Student: The target is a YolD-like protein from Bacillales.

Target sequence: MTSRIENPFSIRFVLPEQRAMYLQMKEDDKLVPMLVIEQDELESFHYIIRDSACEDYAITVKWWKAVKGERGTICSMWGTVKWIDQNGRRIKLINDADSQWISIDSITCVIS

Starting minibinder: QKLKEKEKEKRKKLRRKKMDLFFKYIFKGIFLIKQLEKEMEEEDDDDDDEEKKKKKKKKIEKEANKYYEKALKALQ

Computed backbone of the complex, before any changes:
């Protein structure tokens, strides 16, 4: 039976690696699963996106972006739908500051 | 230039109709996949027939892809 000197790290709180793992765990707790959307709500997105693409209306699109496993974050952008990647099922949203390709599969909310 | 405005109006209406069908079919396919994903998460006790589960998944994915193909044809 060997007497062990107490681990100095148990008293000093955190090695840099242990602190990084703890902080990453806290960020992971903020992640959300992909939202379940009722059929009526999902189908309403198409009218709003169509109108933006055809009439140059600005809209807000929210989408889920995977980060870790089946969990991720909700992203949001205001703009008009200017391009459609029909084979990739993506739309390109553009405003004065930015442009982004958004997967239609990931859209969680569309607000006109 | 009244004729040019009439042609512009026609093209706008056609584009809107094509876009309506495209997004309609896209979202029909997406709904099927999301519904499948929800059902697979809710089934706890299904260790007796993994092959049946795979066949159901493949059937629904095939139907969703049919809608995606209709969406692509709508833009042609």
């Amino acid at each position: 039976m060997t007497s062990r000197i107490e681990n100095p790290f148990s008293i000093r709180f955190v090695l840099p690696e242990q602190r990084a793992m703890y902080l990453q765990m806290k960020e992971d707790d903020k992640l959300v699963p992909m939202l379940v959307i009722e059929q009526d709500e999902l189908e309403s997105f198409h009218y709003i996106i169509r109108d933006s693409a055809c009439e140059d209306y600005a809209i807000t699109v929210k989408w889920w972006k995977a980060v870790k496993g089946e969990r991720g974050t909700i992203c949001s952008m205001w703009g008009t739908v200017k391009w459609i990647d029909q084979n990739g099922r993506r739309i390109k949203l553009i405003n004065d500051a930015d442009s982004q390709w958004i997967s239609i599969d990931s859209i969680t909310c569309v607000i006109s | 230039q009244k004729l040019k405005e009439k042609e512009k109006e026609k093209r706008k209406k056609l584009r809107r109709k094509k876009m309506d069908l495209f997004f309609k079919y896209i979202f029909k396919g997406i709904f099927l996949i999301k519904q499948l994903e929800k059902e697979m998460e809710e089934e706890d006790d299904d260790d007796d027939d993994e092959e049946k589960k795979k066949k159901k998944k493949k059937k629904i994915e095939k139907e969703a892809n049919k809608y995606y193909e209709k969406a692509l044809k709508a833009l042609q």

Tutor: All structures and binding effects here are predictions, not experimental findings.

Student: Judge the binder variant Arg15Trp/Phe31Lys: does binding to the target drop?

Tutor: Yes, predicted binding drops sharply. In the parent sequence, the best design so far, Arg15 hydrogen-bonds to the backbone of target Ala53, and Phe31 rests against target Gln39 and Leu42. The variant has no reliable placement on the target, and either change could be responsible.

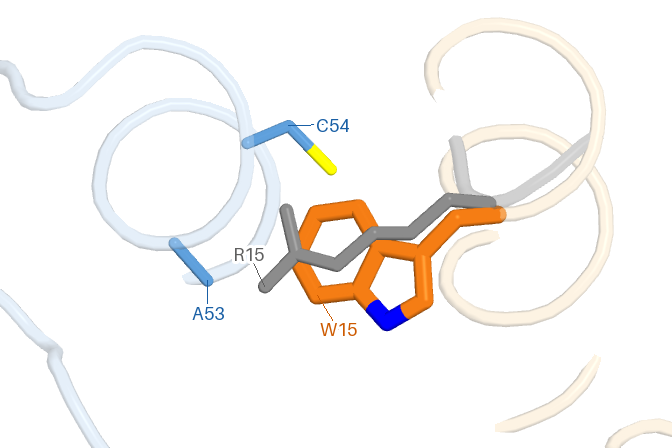
Arg15Trp overlaid on the parent pose near target Ala53 and Cys54, with the old side chain gray, the new one orange and target residues blue. In every panel, a dashed line is a polar contact in that particular model; the text goes by what most predictions agree on, which may be fewer bonds.

Student: Categorise Phe27Tyr: affinity-enhancing, affinity-reducing or affinity-neutral?

Tutor: Strongly affinity-reducing, as modelled. Phe27, on the binder's first helix, contacts target Leu42, Phe45, His46, Ile49 and Ile104. Tyrosine loses Phe45 and Ile49, suggesting that this largely hydrophobic pocket accommodates a hydroxyl poorly.

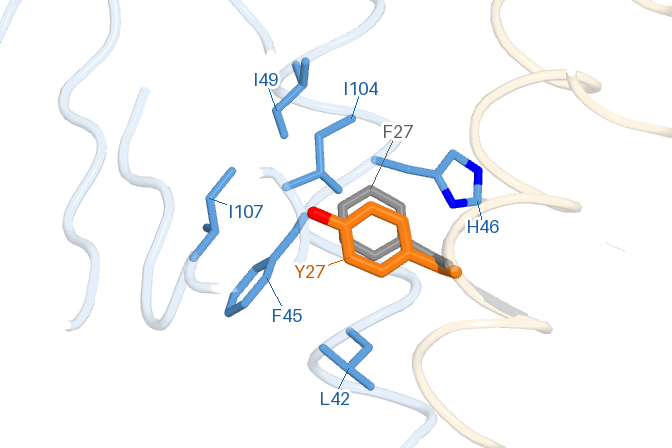
Phe27Tyr among target Leu42, Phe45, His46, Ile49 and Ile104.

Student: Rank Ile26Leu against the parent sequence: which binds more strongly?

Tutor: The parent, by a wide predicted margin. Its Ile26 lies against target Arg89 and Ile104, while the variant finds no convincing pose. Leucine is equally large but branches differently, so shape probably matters here.

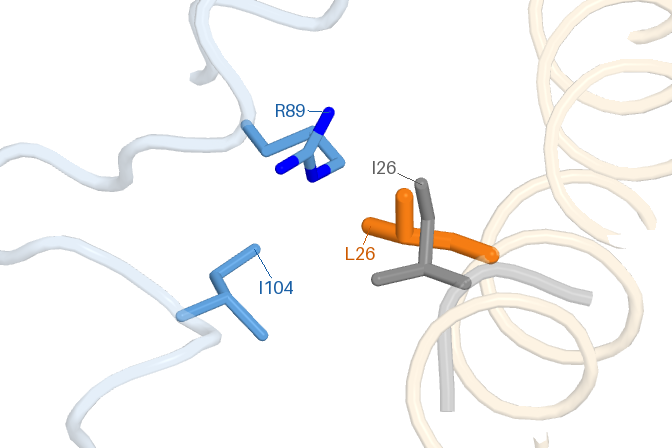
Ile26Leu beside target Arg89 and Ile104.

Student: Does binding drop with Ile30Leu/Lys38Trp?

Tutor: Yes, it is predicted to fall steeply. Binder Ile30 originally touches target Ile104 and Asp105, and binder Lys38 touches target Val36. How the variant sits is uncertain, so the contacts cannot tell us which change hurts.

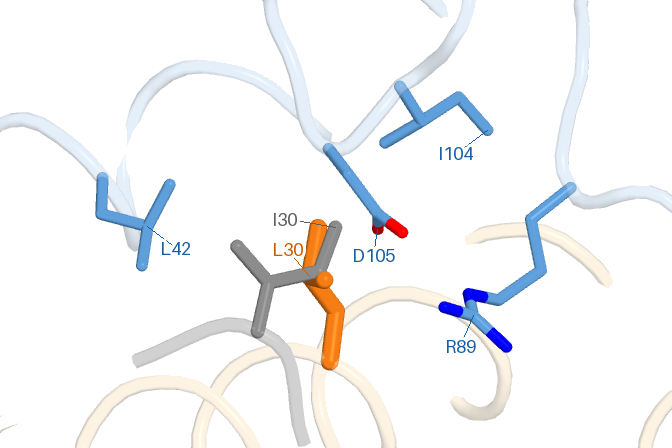
Ile30Leu near target Leu42, Arg89, Ile104 and Asp105.

Student: How would you categorise Phe31Met?

Tutor: Affinity-reducing, with a large computed loss. A flexible chain replaces the ring lying against target Gln39 and Leu42, and no dependable pose emerges. That patch may need a flat, rigid partner.

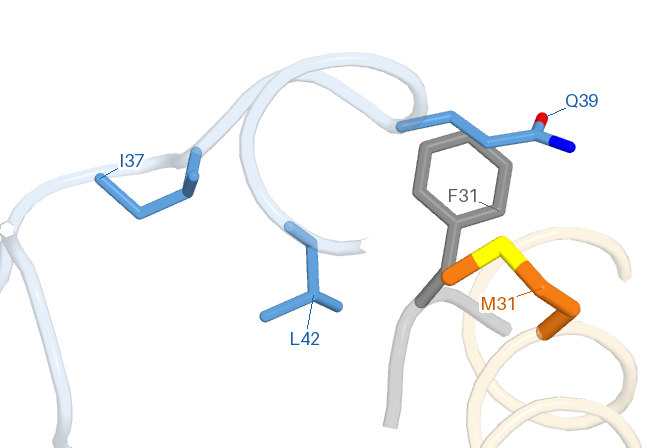
Phe31Met near target Ile37, Gln39 and Leu42.

Student: Which binds more strongly, Ile26Phe/Phe31Trp or the parent sequence?

Tutor: The parent is predicted to be far stronger. The binder gains bulk at position 26, facing target Arg89 and Ile104, and at 31, facing target Gln39 and Leu42. Crowding is plausible, but the variant's placement is too uncertain to show it.

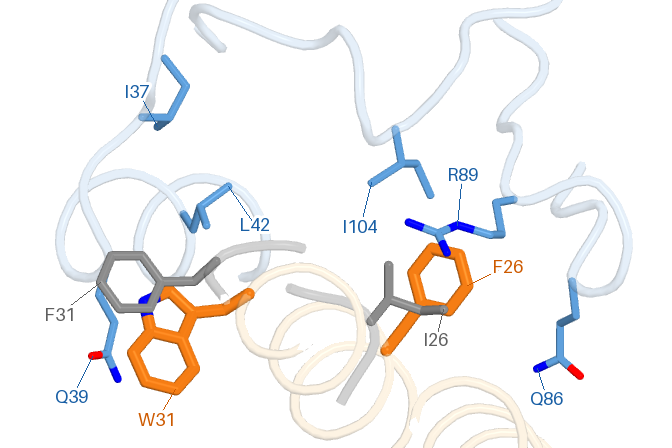
Ile26Phe/Phe31Trp with target Gln39, Leu42, Arg89 and Ile104.

Student: Judge Phe23Met/Lys34Gln: does binding drop?

Tutor: Yes, modelled binding drops greatly. Binder Phe23 nestles among target His46, Ile49, Arg50, Ile84, Ile91 and Ile104, while binder Lys34 hydrogen-bonds to the backbone of target Asp105. The variant lacks a trustworthy pose. Losing so central a ring could explain that, though the changes are not separated.

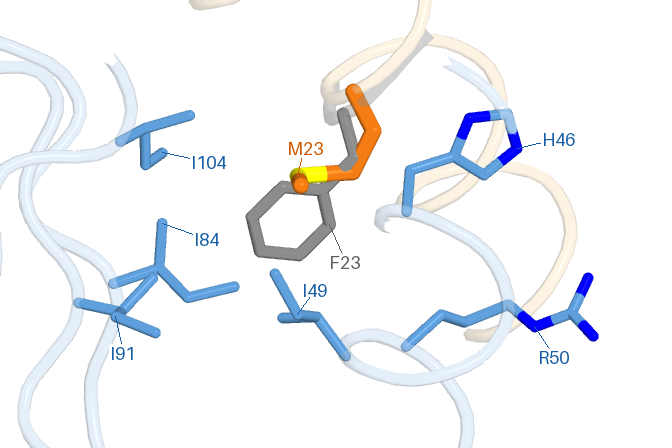
Phe23Met among target His46, Ile49, Arg50, Ile84, Ile91 and Ile104.

Student: Which category fits Phe23Lys/Phe27His?

Tutor: Severely affinity-reducing in the prediction, so the starting design remains the parent. Both binder rings cover a hydrophobic surface that includes target Ile49 and Ile104. Their replacements yield no clear binding arrangement, probably because burying charged or polar groups there is costly.

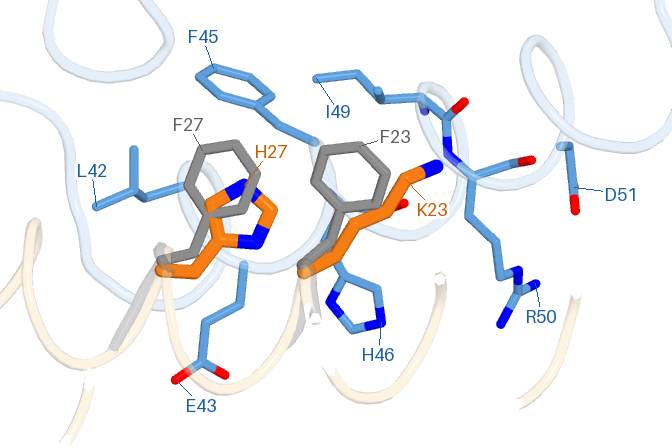
Phe23Lys/Phe27His overlaid on the parent pose near target Leu42, Phe45, His46, Ile49 and Arg50.

Student: Rank Phe31Tyr/Leu72Ile against the parent sequence.

Tutor: The variant is predicted to bind more strongly and becomes the parent. Tyr31 keeps an aromatic ring against target Gln39 and Leu42, and Ile72, on the binder's second helix, still meets target Gln86 and Asn87. Elsewhere, binder Met19 reaches target Ala53 and binder Asp20 adds a backbone hydrogen bond with target His46, though some other packing is lost. Neither change can be credited alone.

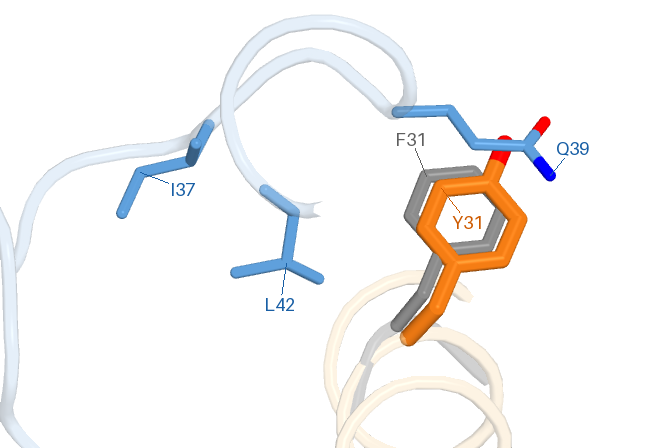
Phe31Tyr near target Ile37, Gln39 and Leu42.

Student: Does binding drop when Phe22Tyr/Phe23Met is added?

Tutor: Yes, the expected drop is large. Tyr22 keeps target Ile84 and Gln86 and adds a hydrogen bond to the latter's backbone. Met23 retains target His46 and Ile49 but loses Arg50, Ile84 and Ile91, which suggests an underfilled pocket.

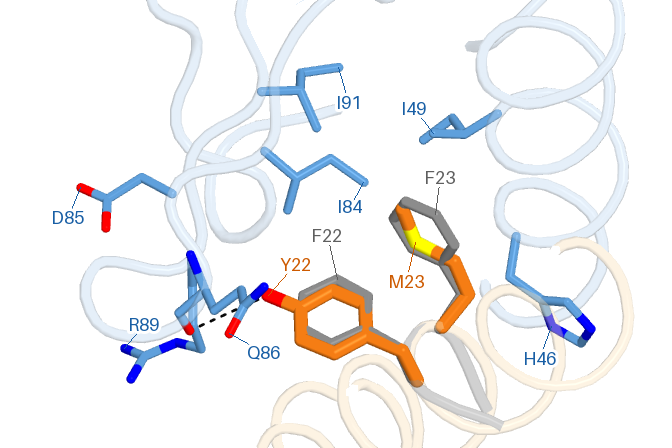
Phe22Tyr/Phe23Met with target His46, Ile49, Ile84, Gln86 and Ile91.

Student: Categorise Tyr31Ile.

Tutor: Strongly affinity-reducing, by prediction. Isoleucine still touches target Gln39 and Leu42 and even adds Glu43, but binder Asp20 loses its hydrogen bonding to target His46. As with methionine here, hydrophobicity seems a poor substitute for a ring.

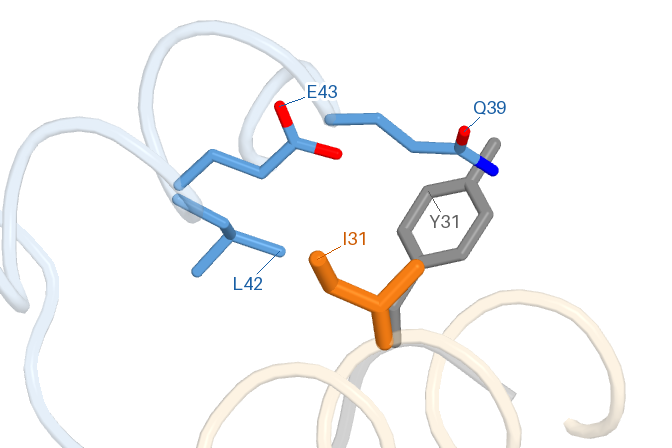
Tyr31Ile beside target Gln39, Leu42 and Glu43.

Student: Which binds more strongly, Leu75Ile or the parent sequence?

Tutor: Neither; their predicted binding is about equal, so Leu75 stays. Near the end of the binder's second helix, isoleucine keeps target Gln86 and also reaches Ile84, with no evident benefit.

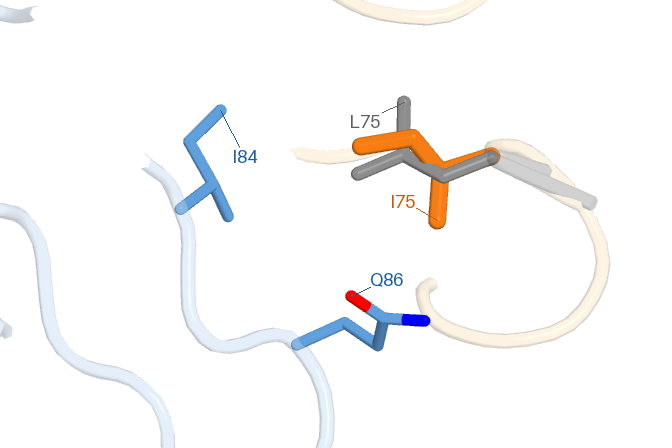
Leu75Ile beside target Ile84 and Gln86.

Student: Judge Arg16Tyr: does binding drop?

Tutor: No, predicted binding climbs, and this variant becomes the parent. Arg16, on the binder's first helix, forms salt bridges with target Asp51 and Glu55 but sits near the positive target Arg50. Tyrosine hydrogen-bonds to Arg50 and Asp51 and lies against Arg50 and Cys54. Relief from repulsion, together with the new contacts, may outweigh the lost salt bridges.

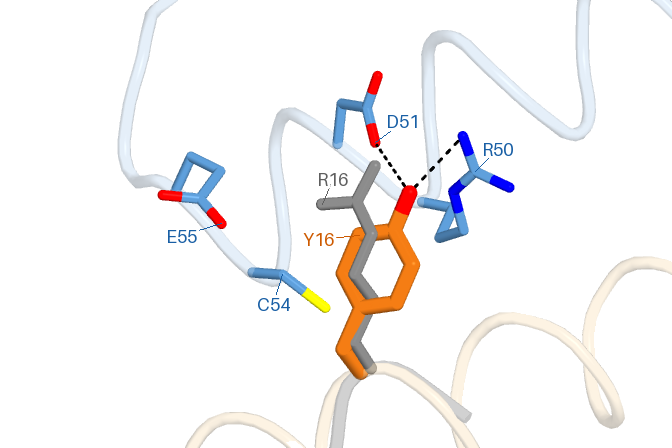
Arg16Tyr with target Arg50, Asp51, Cys54 and Glu55.

Student: Is Ile30Val/Lys34Arg enhancing, reducing or neutral?

Tutor: Affinity-neutral, as computed, so neither change is kept. The smaller Val30 keeps target Asp105 but loses Ile104. Arg34 preserves the hydrogen bond to the Asp105 backbone, adds another to the backbone of target Ile107, and touches target Met34. Gains and losses may cancel.

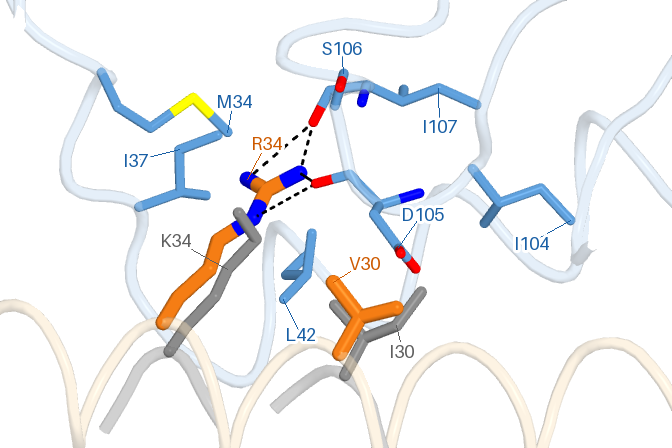
Ile30Val/Lys34Arg near target Met34, Ile104, Asp105 and Ile107.

Student: Rank Phe27Trp/Leu75Met against the parent sequence.

Tutor: The parent is expected to bind more strongly and stays. Trp27 hydrogen-bonds to the backbone of target Leu42 but loses His46 and Ile49, and binder Tyr16 trades its hydrogen bonds with target Arg50 and Asp51 for Glu55. Met75 keeps the parent's contacts with target Ile84 and Gln86, so the larger ring is the likelier cause, though it is not isolated.

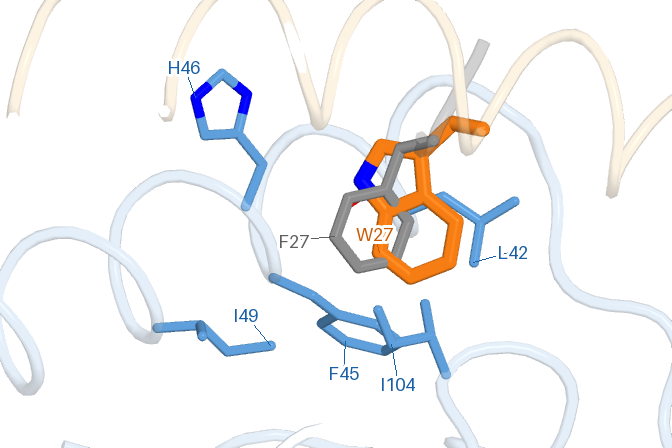
Phe27Trp among target Leu42, Phe45, His46, Ile49 and Ile104.

Student: Does binding drop with Phe22Tyr alone?

Tutor: No, predicted binding holds steady, and Phe22 stays. Tyrosine gains a hydrogen bond to the backbone of target Gln86 and gives up target Ile104, which binder Phe23 picks up. This points to Phe23Met as the damaging part of Phe22Tyr/Phe23Met, although the parent has since changed.

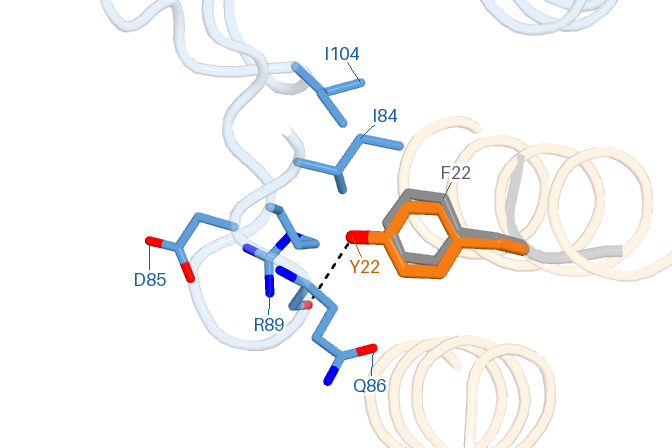
Phe22Tyr near target Ile84, Gln86 and Ile104.

Student: Which design is best overall?

Tutor: The one carrying Arg16Tyr/Phe31Tyr/Leu72Ile. It is predicted to bind more strongly than the start, with a confidently modelled interface.

Final sequence: QKLKEKEKEKRKKLRYKKMDLFFKYIFKGIYLIKQLEKEMEEEDDDDDDEEKKKKKKKKIEKEANKYYEKAIKALQ

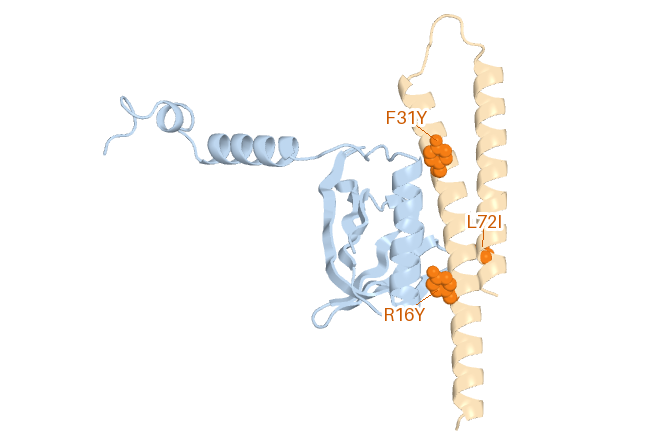
The final complex, with the target pale blue, the binder pale orange and the changed side chains Tyr16, Tyr31 and Ile72 as orange spheres.

Student: What does this target want from a binder?

Tutor: The predictions favor a closely fitted hydrophobic face on the binder's first helix: phenylalanines at 23 and 27 around target Ile49, isoleucine at 26 against target Ile104, and tyrosine or phenylalanine at 31 against target Gln39 and Leu42. At the polar edge, they favor tyrosine over arginine at 16, beside target Arg50, which also forms a salt bridge with binder Asp20.

The binder has some latitude for tyrosine at 22, isoleucine at 75, or valine at 30 paired with arginine at 34, while isoleucine at 72 is supported only alongside Tyr31. The predictions argue against removing the rings at 23, 27 or 31, making 27 larger or more polar, or altering the branching at 26. An extra hydrogen bond is no assurance of a gain, so preserving the fit of that central face comes first.